# Substitutions in a minibinder against ribonuclease P protein

The target is the protein component of ribonuclease P from Fastidiosibacteraceae, part of the enzyme that trims precursor tRNAs. Its binding site combines helical residues, strands and a lysine-rich loop. The binder is a helical protein of 75 residues.

Target sequence: MLRNTLAKENILRGNEISAAFDHIFHKIYTPHFSFLIAEKSDEIPAVGVIIAKKKVKSAVKRNLCRRLIKESFRRHKHLFVGKAVVAIATKSAKSAQKGELWQSLEQFISASEVL

Starting binder: SKAKLEAMEKQLRNYREIMPIFRDALGPDPDKALAEIGDDEEVAESYRLYRDLKRRFNAFEAEFKAFLAAGGADD

All structures and binding outcomes here are computed estimates, and none has been measured. Each mutant is built on the incumbent, the best design so far, and compared with it.

## Mutant 1: Gln11Lys and Ser46Asp

The first pair is Gln11Lys and Ser46Asp, and predicted binding holds about level. In the binder's first helix, Gln11 hydrogen bonds to target Asp22, which Lys11 only grazes. In its third helix, Ser46 sits loosely by target Val49, Ile50 and Ile51, whereas Asp46 packs against Ile50 and hydrogen bonds to the Ile51 backbone. Binder Phe22 also loses target Leu36. Gains and losses may cancel, and the starting design remains the incumbent.

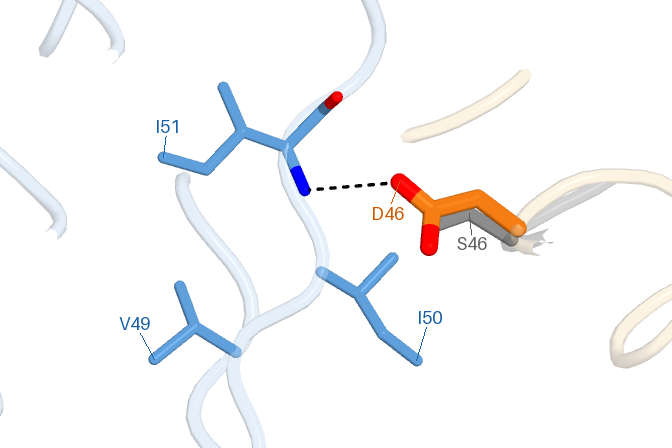
Ser46Asp beside target Val49, Ile50 and Ile51, with the old side chain gray, the new one orange and target residues blue. Each close-up shows one of several predicted models, with close polar atoms joined by dashes; only those that persist from model to model count as bonds in the text.

## Mutant 2: Leu26Met and Ser46Asp

With Leu26Met and Ser46Asp installed, the design is predicted to be a better binder. Met26, in the first helix, rests on target Ile50 and Ala52 just as leucine does, and Asp46 repeats its contacts with target Ile50 and Ile51. Binder Asp40 gains a salt bridge to target Lys53, and binder Tyr47 settles against target Ala52. Flexible methionine may fit this surface better, but neither substitution is tested alone. Both are carried forward.

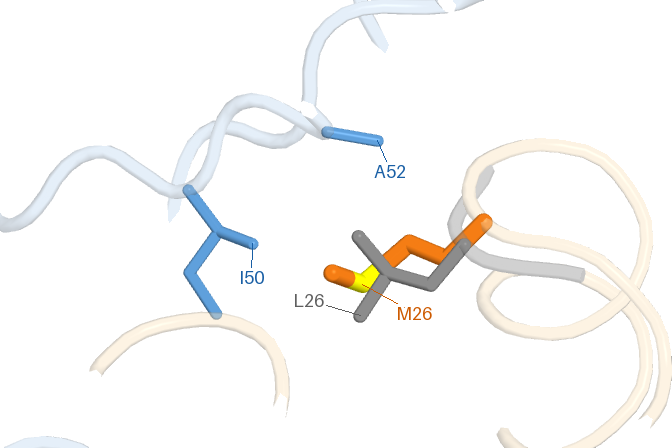
Leu26Met beside target Ile50 and Ala52.

## Mutant 3: Asn14Asp and Arg56Lys

Applied together, Asn14Asp and Arg56Lys are predicted to be detrimental. In the binder's first helix, position 14 trades a hydrogen bond to the backbone of target Phe21 for a salt bridge to target Lys27. In the third helix, Lys56 keeps the salt bridge to target Asp22 but merely packs on target Ser18, where arginine hydrogen bonds to both side chain and backbone. Binder Gln11 also loses its bond to Asp22. The added salt bridge brings no net benefit, and the incumbent stays.

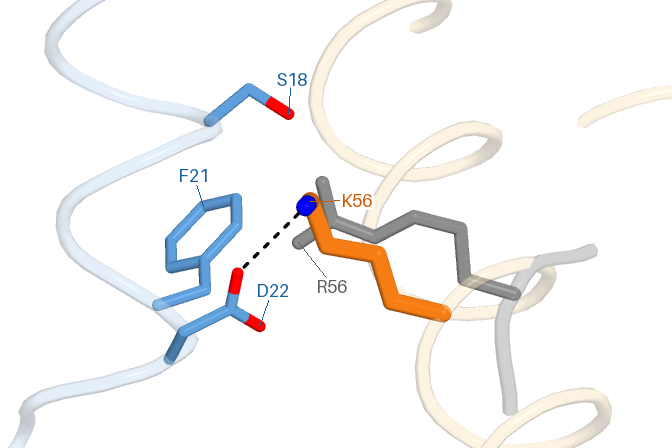
Arg56Lys beside target Ser18, Phe21 and Asp22.

## Mutant 4: Arg56Ser

The Arg56Ser change severely hurts predicted binding. Short, uncharged serine makes no lasting contact, so the hydrogen bonds to target Ser18 and the salt bridge to target Asp22 disappear. Binder Phe22 also comes off target Leu36. This lone substitution suggests that binder position 56 needs reach and positive charge, and Arg56 stays.

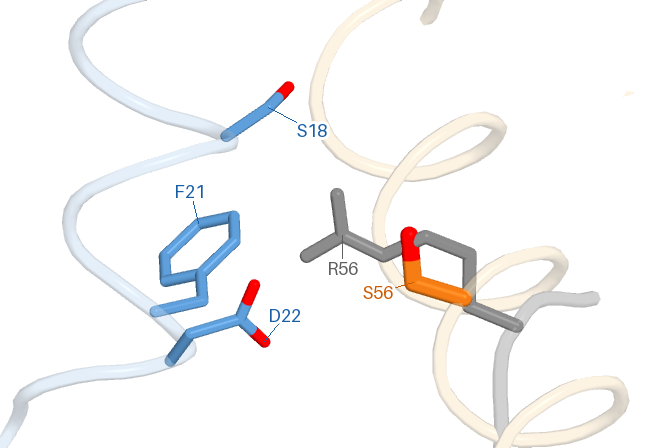
Arg56Ser beside target Ser18, Phe21 and Asp22.

## Mutant 5: Val43Ala and Tyr47Ala

The modeled complex suggests that Val43Ala with Tyr47Ala greatly loosens binding. From the binder's third helix, Val43 packs on target Lys53, and Tyr47 on target Ala52 and Lys54. Ala43 only brushes Lys53, and Ala47 holds no steady contact. Some contacts form elsewhere, but binder Met26 leaves target Ile50 and binder Phe22 leaves target Leu36. Lysine's long hydrocarbon stem offers a packing surface, and the alanines are probably too small to cover this loop. Neither is kept.

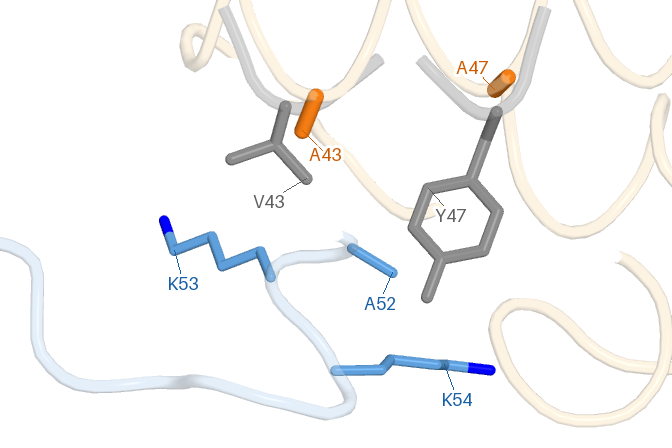
Tyr47Ala and Val43Ala beside target Ala52, Lys53 and Lys54.

## Mutant 6: Glu61Met and Ala62Lys

The Glu61Met and Ala62Lys variant has lower predicted affinity. Both positions lie late in the binder's third helix, without stable target contact before or after. Binder Asp46 even gains a salt bridge to target Arg66, and binder Asp52 a hydrogen bond to target Ser18. The contacts do not explain the decline, and the incumbent stands.

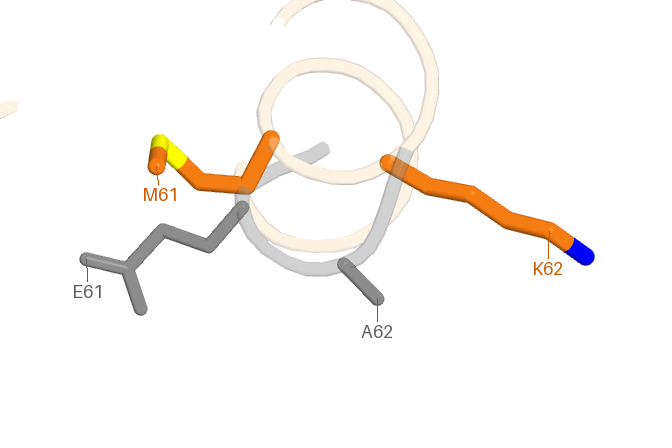
Glu61Met and Ala62Lys, with no target residue close enough to draw.

## Mutant 7: Arg56Lys and Ala62Lys

Next come Arg56Lys and Ala62Lys, and predicted binding improves. Lys56 gives up arginine's hydrogen bonds to target Ser18 but packs on target Asp22 and keeps that salt bridge. Lys62 stays clear of the target. Binder Asp52 now bonds to Ser18, perhaps compensating, and binder Asn14 gains a bond to target Lys27 while losing one to the target Phe21 backbone. Binder Gln11 loses its bond to Asp22.

Each substitution has already appeared in a pair predicted to be weaker, which shows how little a double mutant says about either member. Both enter the incumbent.

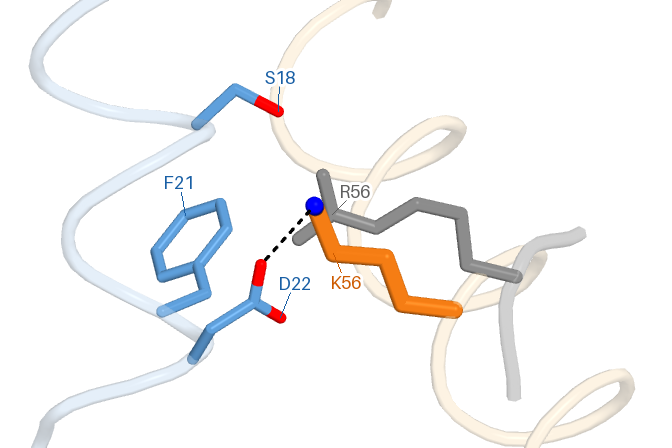
Arg56Lys beside target Ser18, Phe21 and Asp22.

## Mutant 8: Met26Tyr and Ile37Met

With Met26Tyr and Ile37Met installed, the binder is expected to be inferior. Tyr26 keeps target Ala52 but loses target Ile50. In the binder's second helix, Ile37 packs on target Lys54, while Met37 finds no steady partner. Other contacts shift both ways, with binder Ile21 moving from target Tyr29 to Ile88 and binder Asp46 losing its packing on Ile50. A rigid ring may fit position 26 less well than an aliphatic chain, though Ile37Met could also be responsible. Both are dropped.

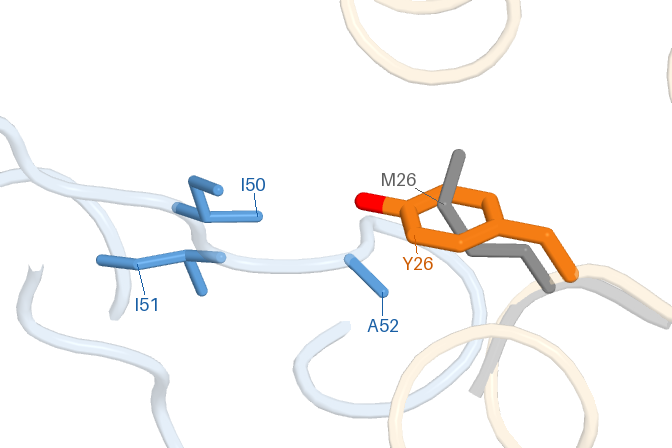
Met26Tyr beside target Ile50, Ile51 and Ala52, with the old binder laid onto the new pose.

## Mutant 9: Phe22Tyr and Leu49Ile

Applied to the incumbent, Phe22Tyr and Leu49Ile are predicted to be highly detrimental. Phe22, in the binder's first helix, occupies a hydrophobic patch of target Phe21, Leu36, Ile50 and Ile88. Leu49, in the third, lies against target Gly14, Ile17, Ser18 and Ile50. The mutant yields no reliable bound arrangement, so its contacts are unknown. Burying a hydroxyl could be costly, as could branching next to the helix backbone. Neither substitution is kept.

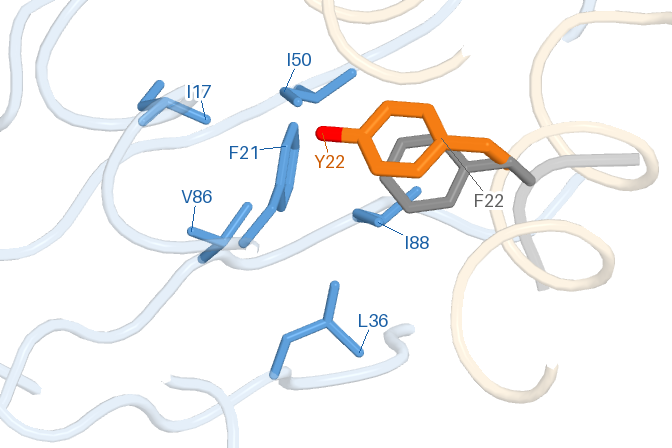
Phe22Tyr with target Ile17, Phe21, Leu36, Ile50, Val86 and Ile88.

## Mutant 10: Phe22Leu

The Phe22Leu change sharply hurts computed binding. Leucine retains target Ile88 but loses Phe21, Leu36 and Ile50, and binder Leu49 slips off target Ser18 and Ile50. Hydrophobicity alone seems insufficient here, since the shorter, branched side chain fails to span the patch. Phe22 stays.

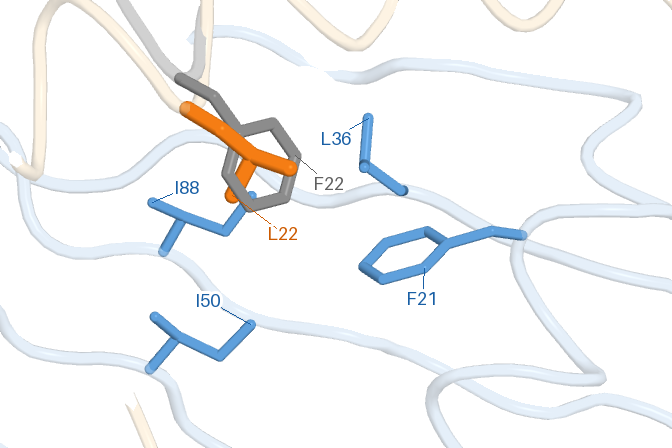
Phe22Leu among target Phe21, Leu36, Ile50 and Ile88.

## Mutant 11: Ile21Leu and Glu36Asn

The model suggests that Ile21Leu with Glu36Asn loosens binding considerably. In the binder's first helix, Ile21 packs on target Tyr29, whereas Leu21 only skims target Ser34 and Ile88. In the second, Glu36 forms a salt bridge to target Lys54 that neutral asparagine cannot replace. Binder Leu49 and Asp52 also lose target Ser18. Altered shape, lost charge or both may be responsible, and the incumbent is unchanged.

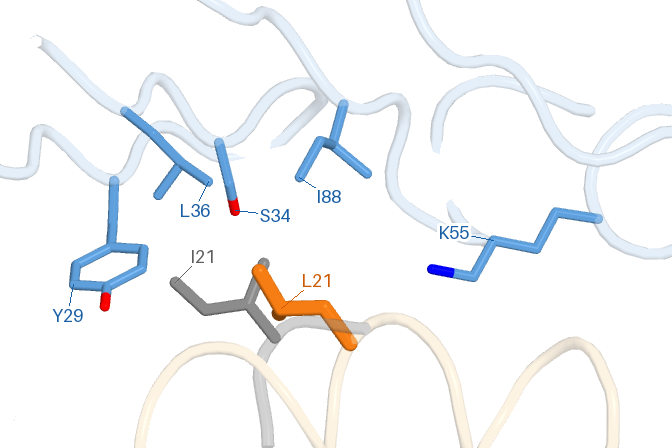
Ile21Leu near target Tyr29, Ser34, Leu36, Lys55 and Ile88.

## Mutant 12: Phe22Leu and Glu63Asn

The Phe22Leu and Glu63Asn variant has much lower predicted affinity. Binder Leu22 again packs only on target Ile88, and binder Leu49 again loses target Ile50. Position 63, in the binder's third helix, has no steady contact with either side chain. Given mutant 10, Phe22Leu is probably enough to account for the result. The pair is discarded.

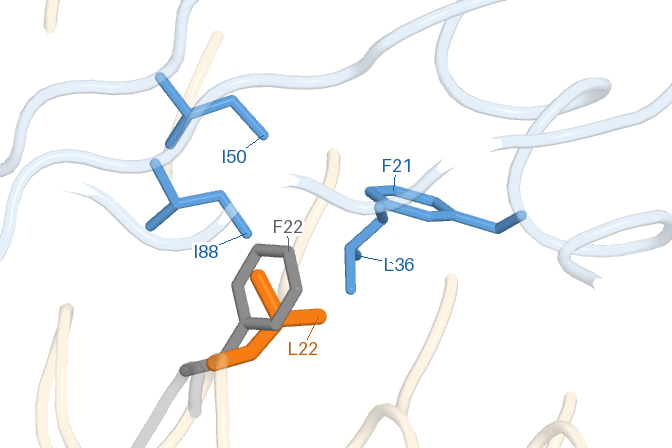
Phe22Leu among target Phe21, Leu36, Ile50 and Ile88.

## Mutant 13: Asn14Ser

Here the substitution is Asn14Ser, and predicted binding improves. In the incumbent, Asn14 hydrogen bonds to target Lys27 and the backbone of target Ile24, while serine only grazes Ile24. The gain belongs to this single substitution, but the contacts do not explain it. A smaller side chain may simply let the first helix sit more comfortably. Ser14 is carried forward.

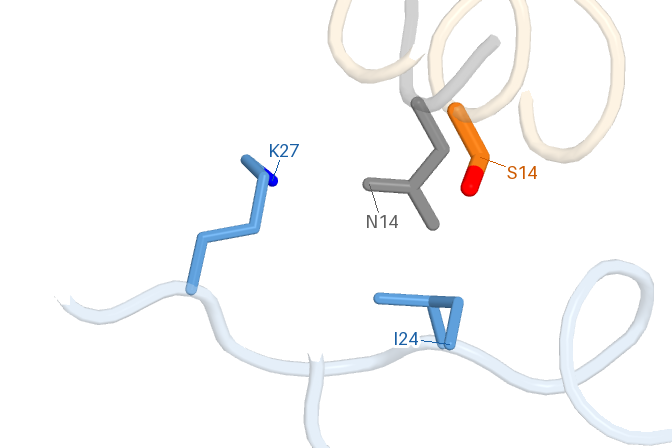
Asn14Ser beside target Ile24 and Lys27.

## Mutant 14: Ala25Met and Asp52Glu

With Ala25Met and Asp52Glu installed, the binder is expected to be far inferior. Ala25, in the first helix, lightly touches target Ala52, Lys55, Ile88 and Ala89. Met25 packs on Ala52 and Ile88, but binder Phe22, Met26 and Glu36 lose target Leu36, Ile50 and Lys54, respectively. In the third helix, the longer Glu52 forfeits aspartate's hydrogen bond to target Ser18. Extra bulk may displace neighbors, though the two effects cannot be separated. Neither substitution is kept.

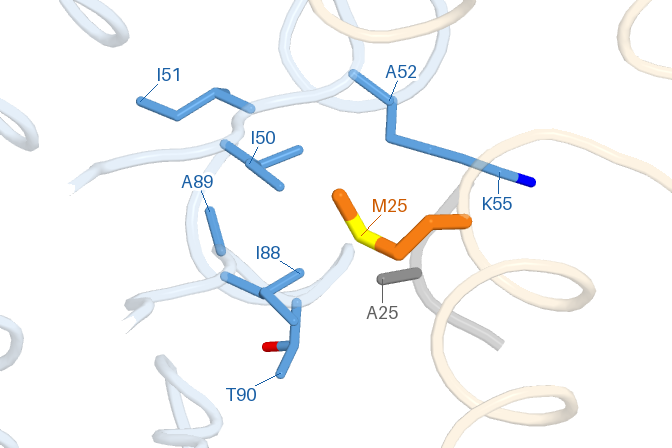
Ala25Met near target Ile50, Ala52, Lys55, Ile88 and Ala89.

## Mutant 15: Phe22Met and Asp24Glu

Together, Phe22Met and Asp24Glu are predicted to be roughly neutral. Binder Met22 loses target Leu36 but still reaches Phe21, Ile50 and Ile88, suggesting that a long, flexible chain covers the patch better than leucine. Binder position 24 stays peripheral, with aspartate grazing target Lys91 and glutamate grazing both Lys91 and Lys55. Binder Asp52 loses target Ser18, while binder Lys56 gains a bond to its backbone. The incumbent keeps its place.

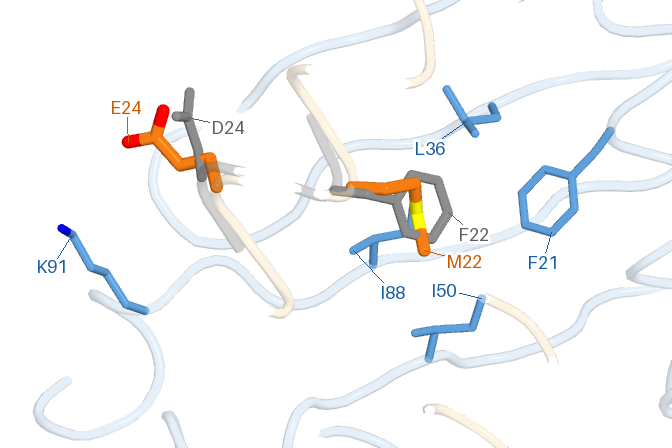
Phe22Met and Asp24Glu with target Phe21, Leu36, Ile50, Ile88 and Lys91.

## Mutant 16: Asp52Asn and Lys56Arg

The combined Asp52Asn and Lys56Arg change hurts predicted binding. Binder Asn52 loses the hydrogen bond to target Ser18. Binder Arg56 keeps the salt bridge to target Asp22, but neither packs on Ser18 as lysine does nor recovers its earlier hydrogen bonds. A weaker hold on Ser18 is a plausible cause, and both substitutions are dropped.

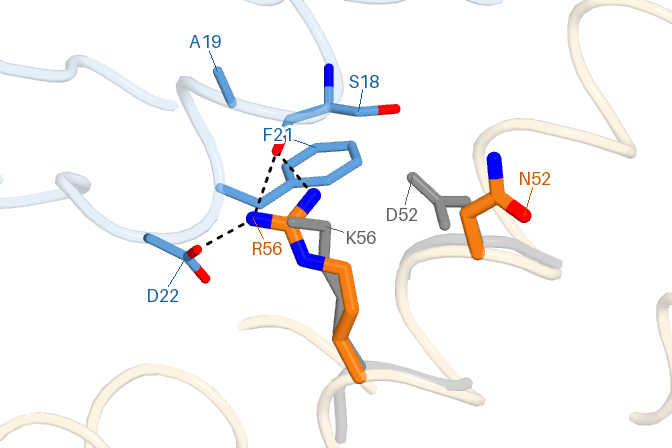
Lys56Arg and Asp52Asn beside target Ser18, Ala19, Phe21 and Asp22.

## Mutant 17: Tyr15Leu and Phe22Ala

Modeling suggests that Tyr15Leu with Phe22Ala greatly loosens binding. Leucine lacks the hydroxyl of binder Tyr15, a first-helix residue that hydrogen bonds to target Asp22. Alanine removes the ring that covers target Phe21, Leu36, Ile50 and Ile88. No dependable pose emerges. An emptied patch would agree with the Phe22Leu results, although the lost hydrogen bond may contribute. The incumbent stays.

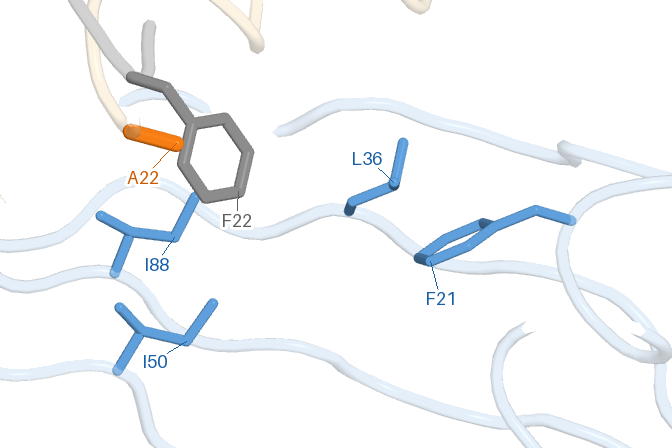
Phe22Ala among target Phe21, Leu36, Ile50 and Ile88.

## Mutant 18: Gln11Ile

The Gln11Ile variant has much lower predicted affinity. Binder Gln11 by now only brushes target Phe21 and Asp22, and isoleucine makes no steady contact. Binder Asp52 loses its bond to target Ser18 as binder Lys56 gains one to that residue's backbone, but the same exchange occurs harmlessly in mutant 15. The contacts leave this large drop unexplained. Since lysine appears tolerated in mutant 1, the position may prefer a long, polar side chain. Gln11 stays.

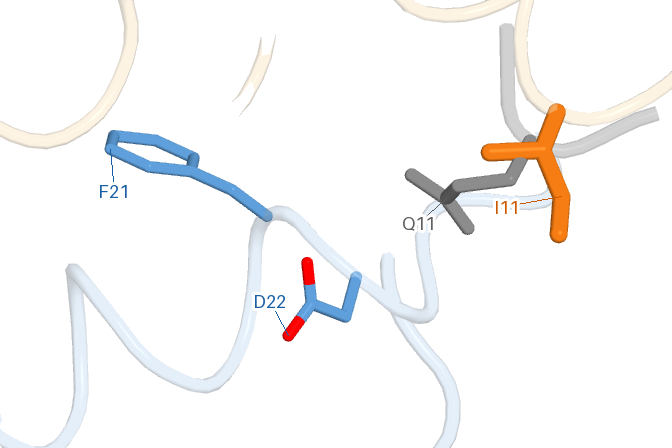
Gln11Ile beside target Phe21 and Asp22.

## The resulting design

The overall best is mutant 13, which carries Asn14Ser, Leu26Met, Ser46Asp, Arg56Lys and Ala62Lys. It is predicted to bind far better than the starting design, and its interface is modeled with confidence.

Final binder: SKAKLEAMEKQLRSYREIMPIFRDAMGPDPDKALAEIGDDEEVAEDYRLYRDLKRKFNAFEKEFKAFLAAGGADD

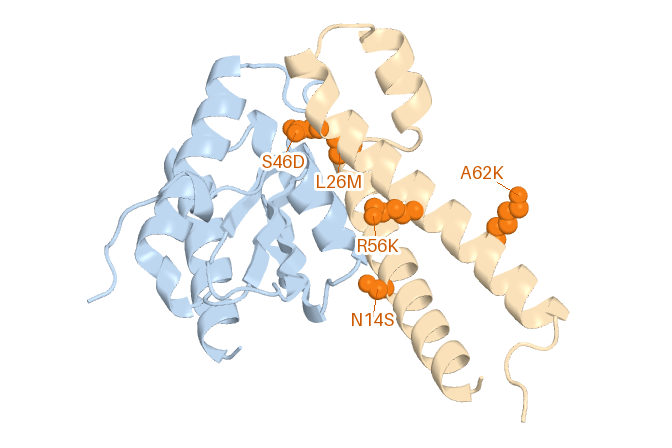
The whole final complex, with the target pale blue, the binder pale orange and the side chains that differ from the start as orange spheres.

## What this target wants from a binder

The predictions favor a large, nonpolar side chain at binder position 22, spanning target Phe21, Leu36, Ile50 and Ile88. Phenylalanine serves, and methionine appears tolerated. Around it, binder Ile18, Ile21, Met26, Leu49 and Leu53 extend the hydrophobic surface, while Val43 and Tyr47 cover the target loop from Ala52 to Lys54.

On the polar side, they favor a long, positive residue at binder position 56 facing target Asp22, which binder Tyr15 also hydrogen bonds. Acidic binder residues meet the target's basic ones: Glu17 with Lys27, Glu36 with Lys54, and Asp46 with Arg66 as well as the Ile51 backbone. Binder Asp52 engages target Ser18, and binder position 14 does better with serine than asparagine.

The clearest things to avoid in the binder are leucine at 22, serine at 56 and isoleucine at 11. Paired substitutions also caution against tyrosine or alanine at 22, added bulk at 25 and 26, and trimming 43 and 47. Throughout, the predictions favor preserving the fit of the whole surface over adding a contact at its neighbors' expense.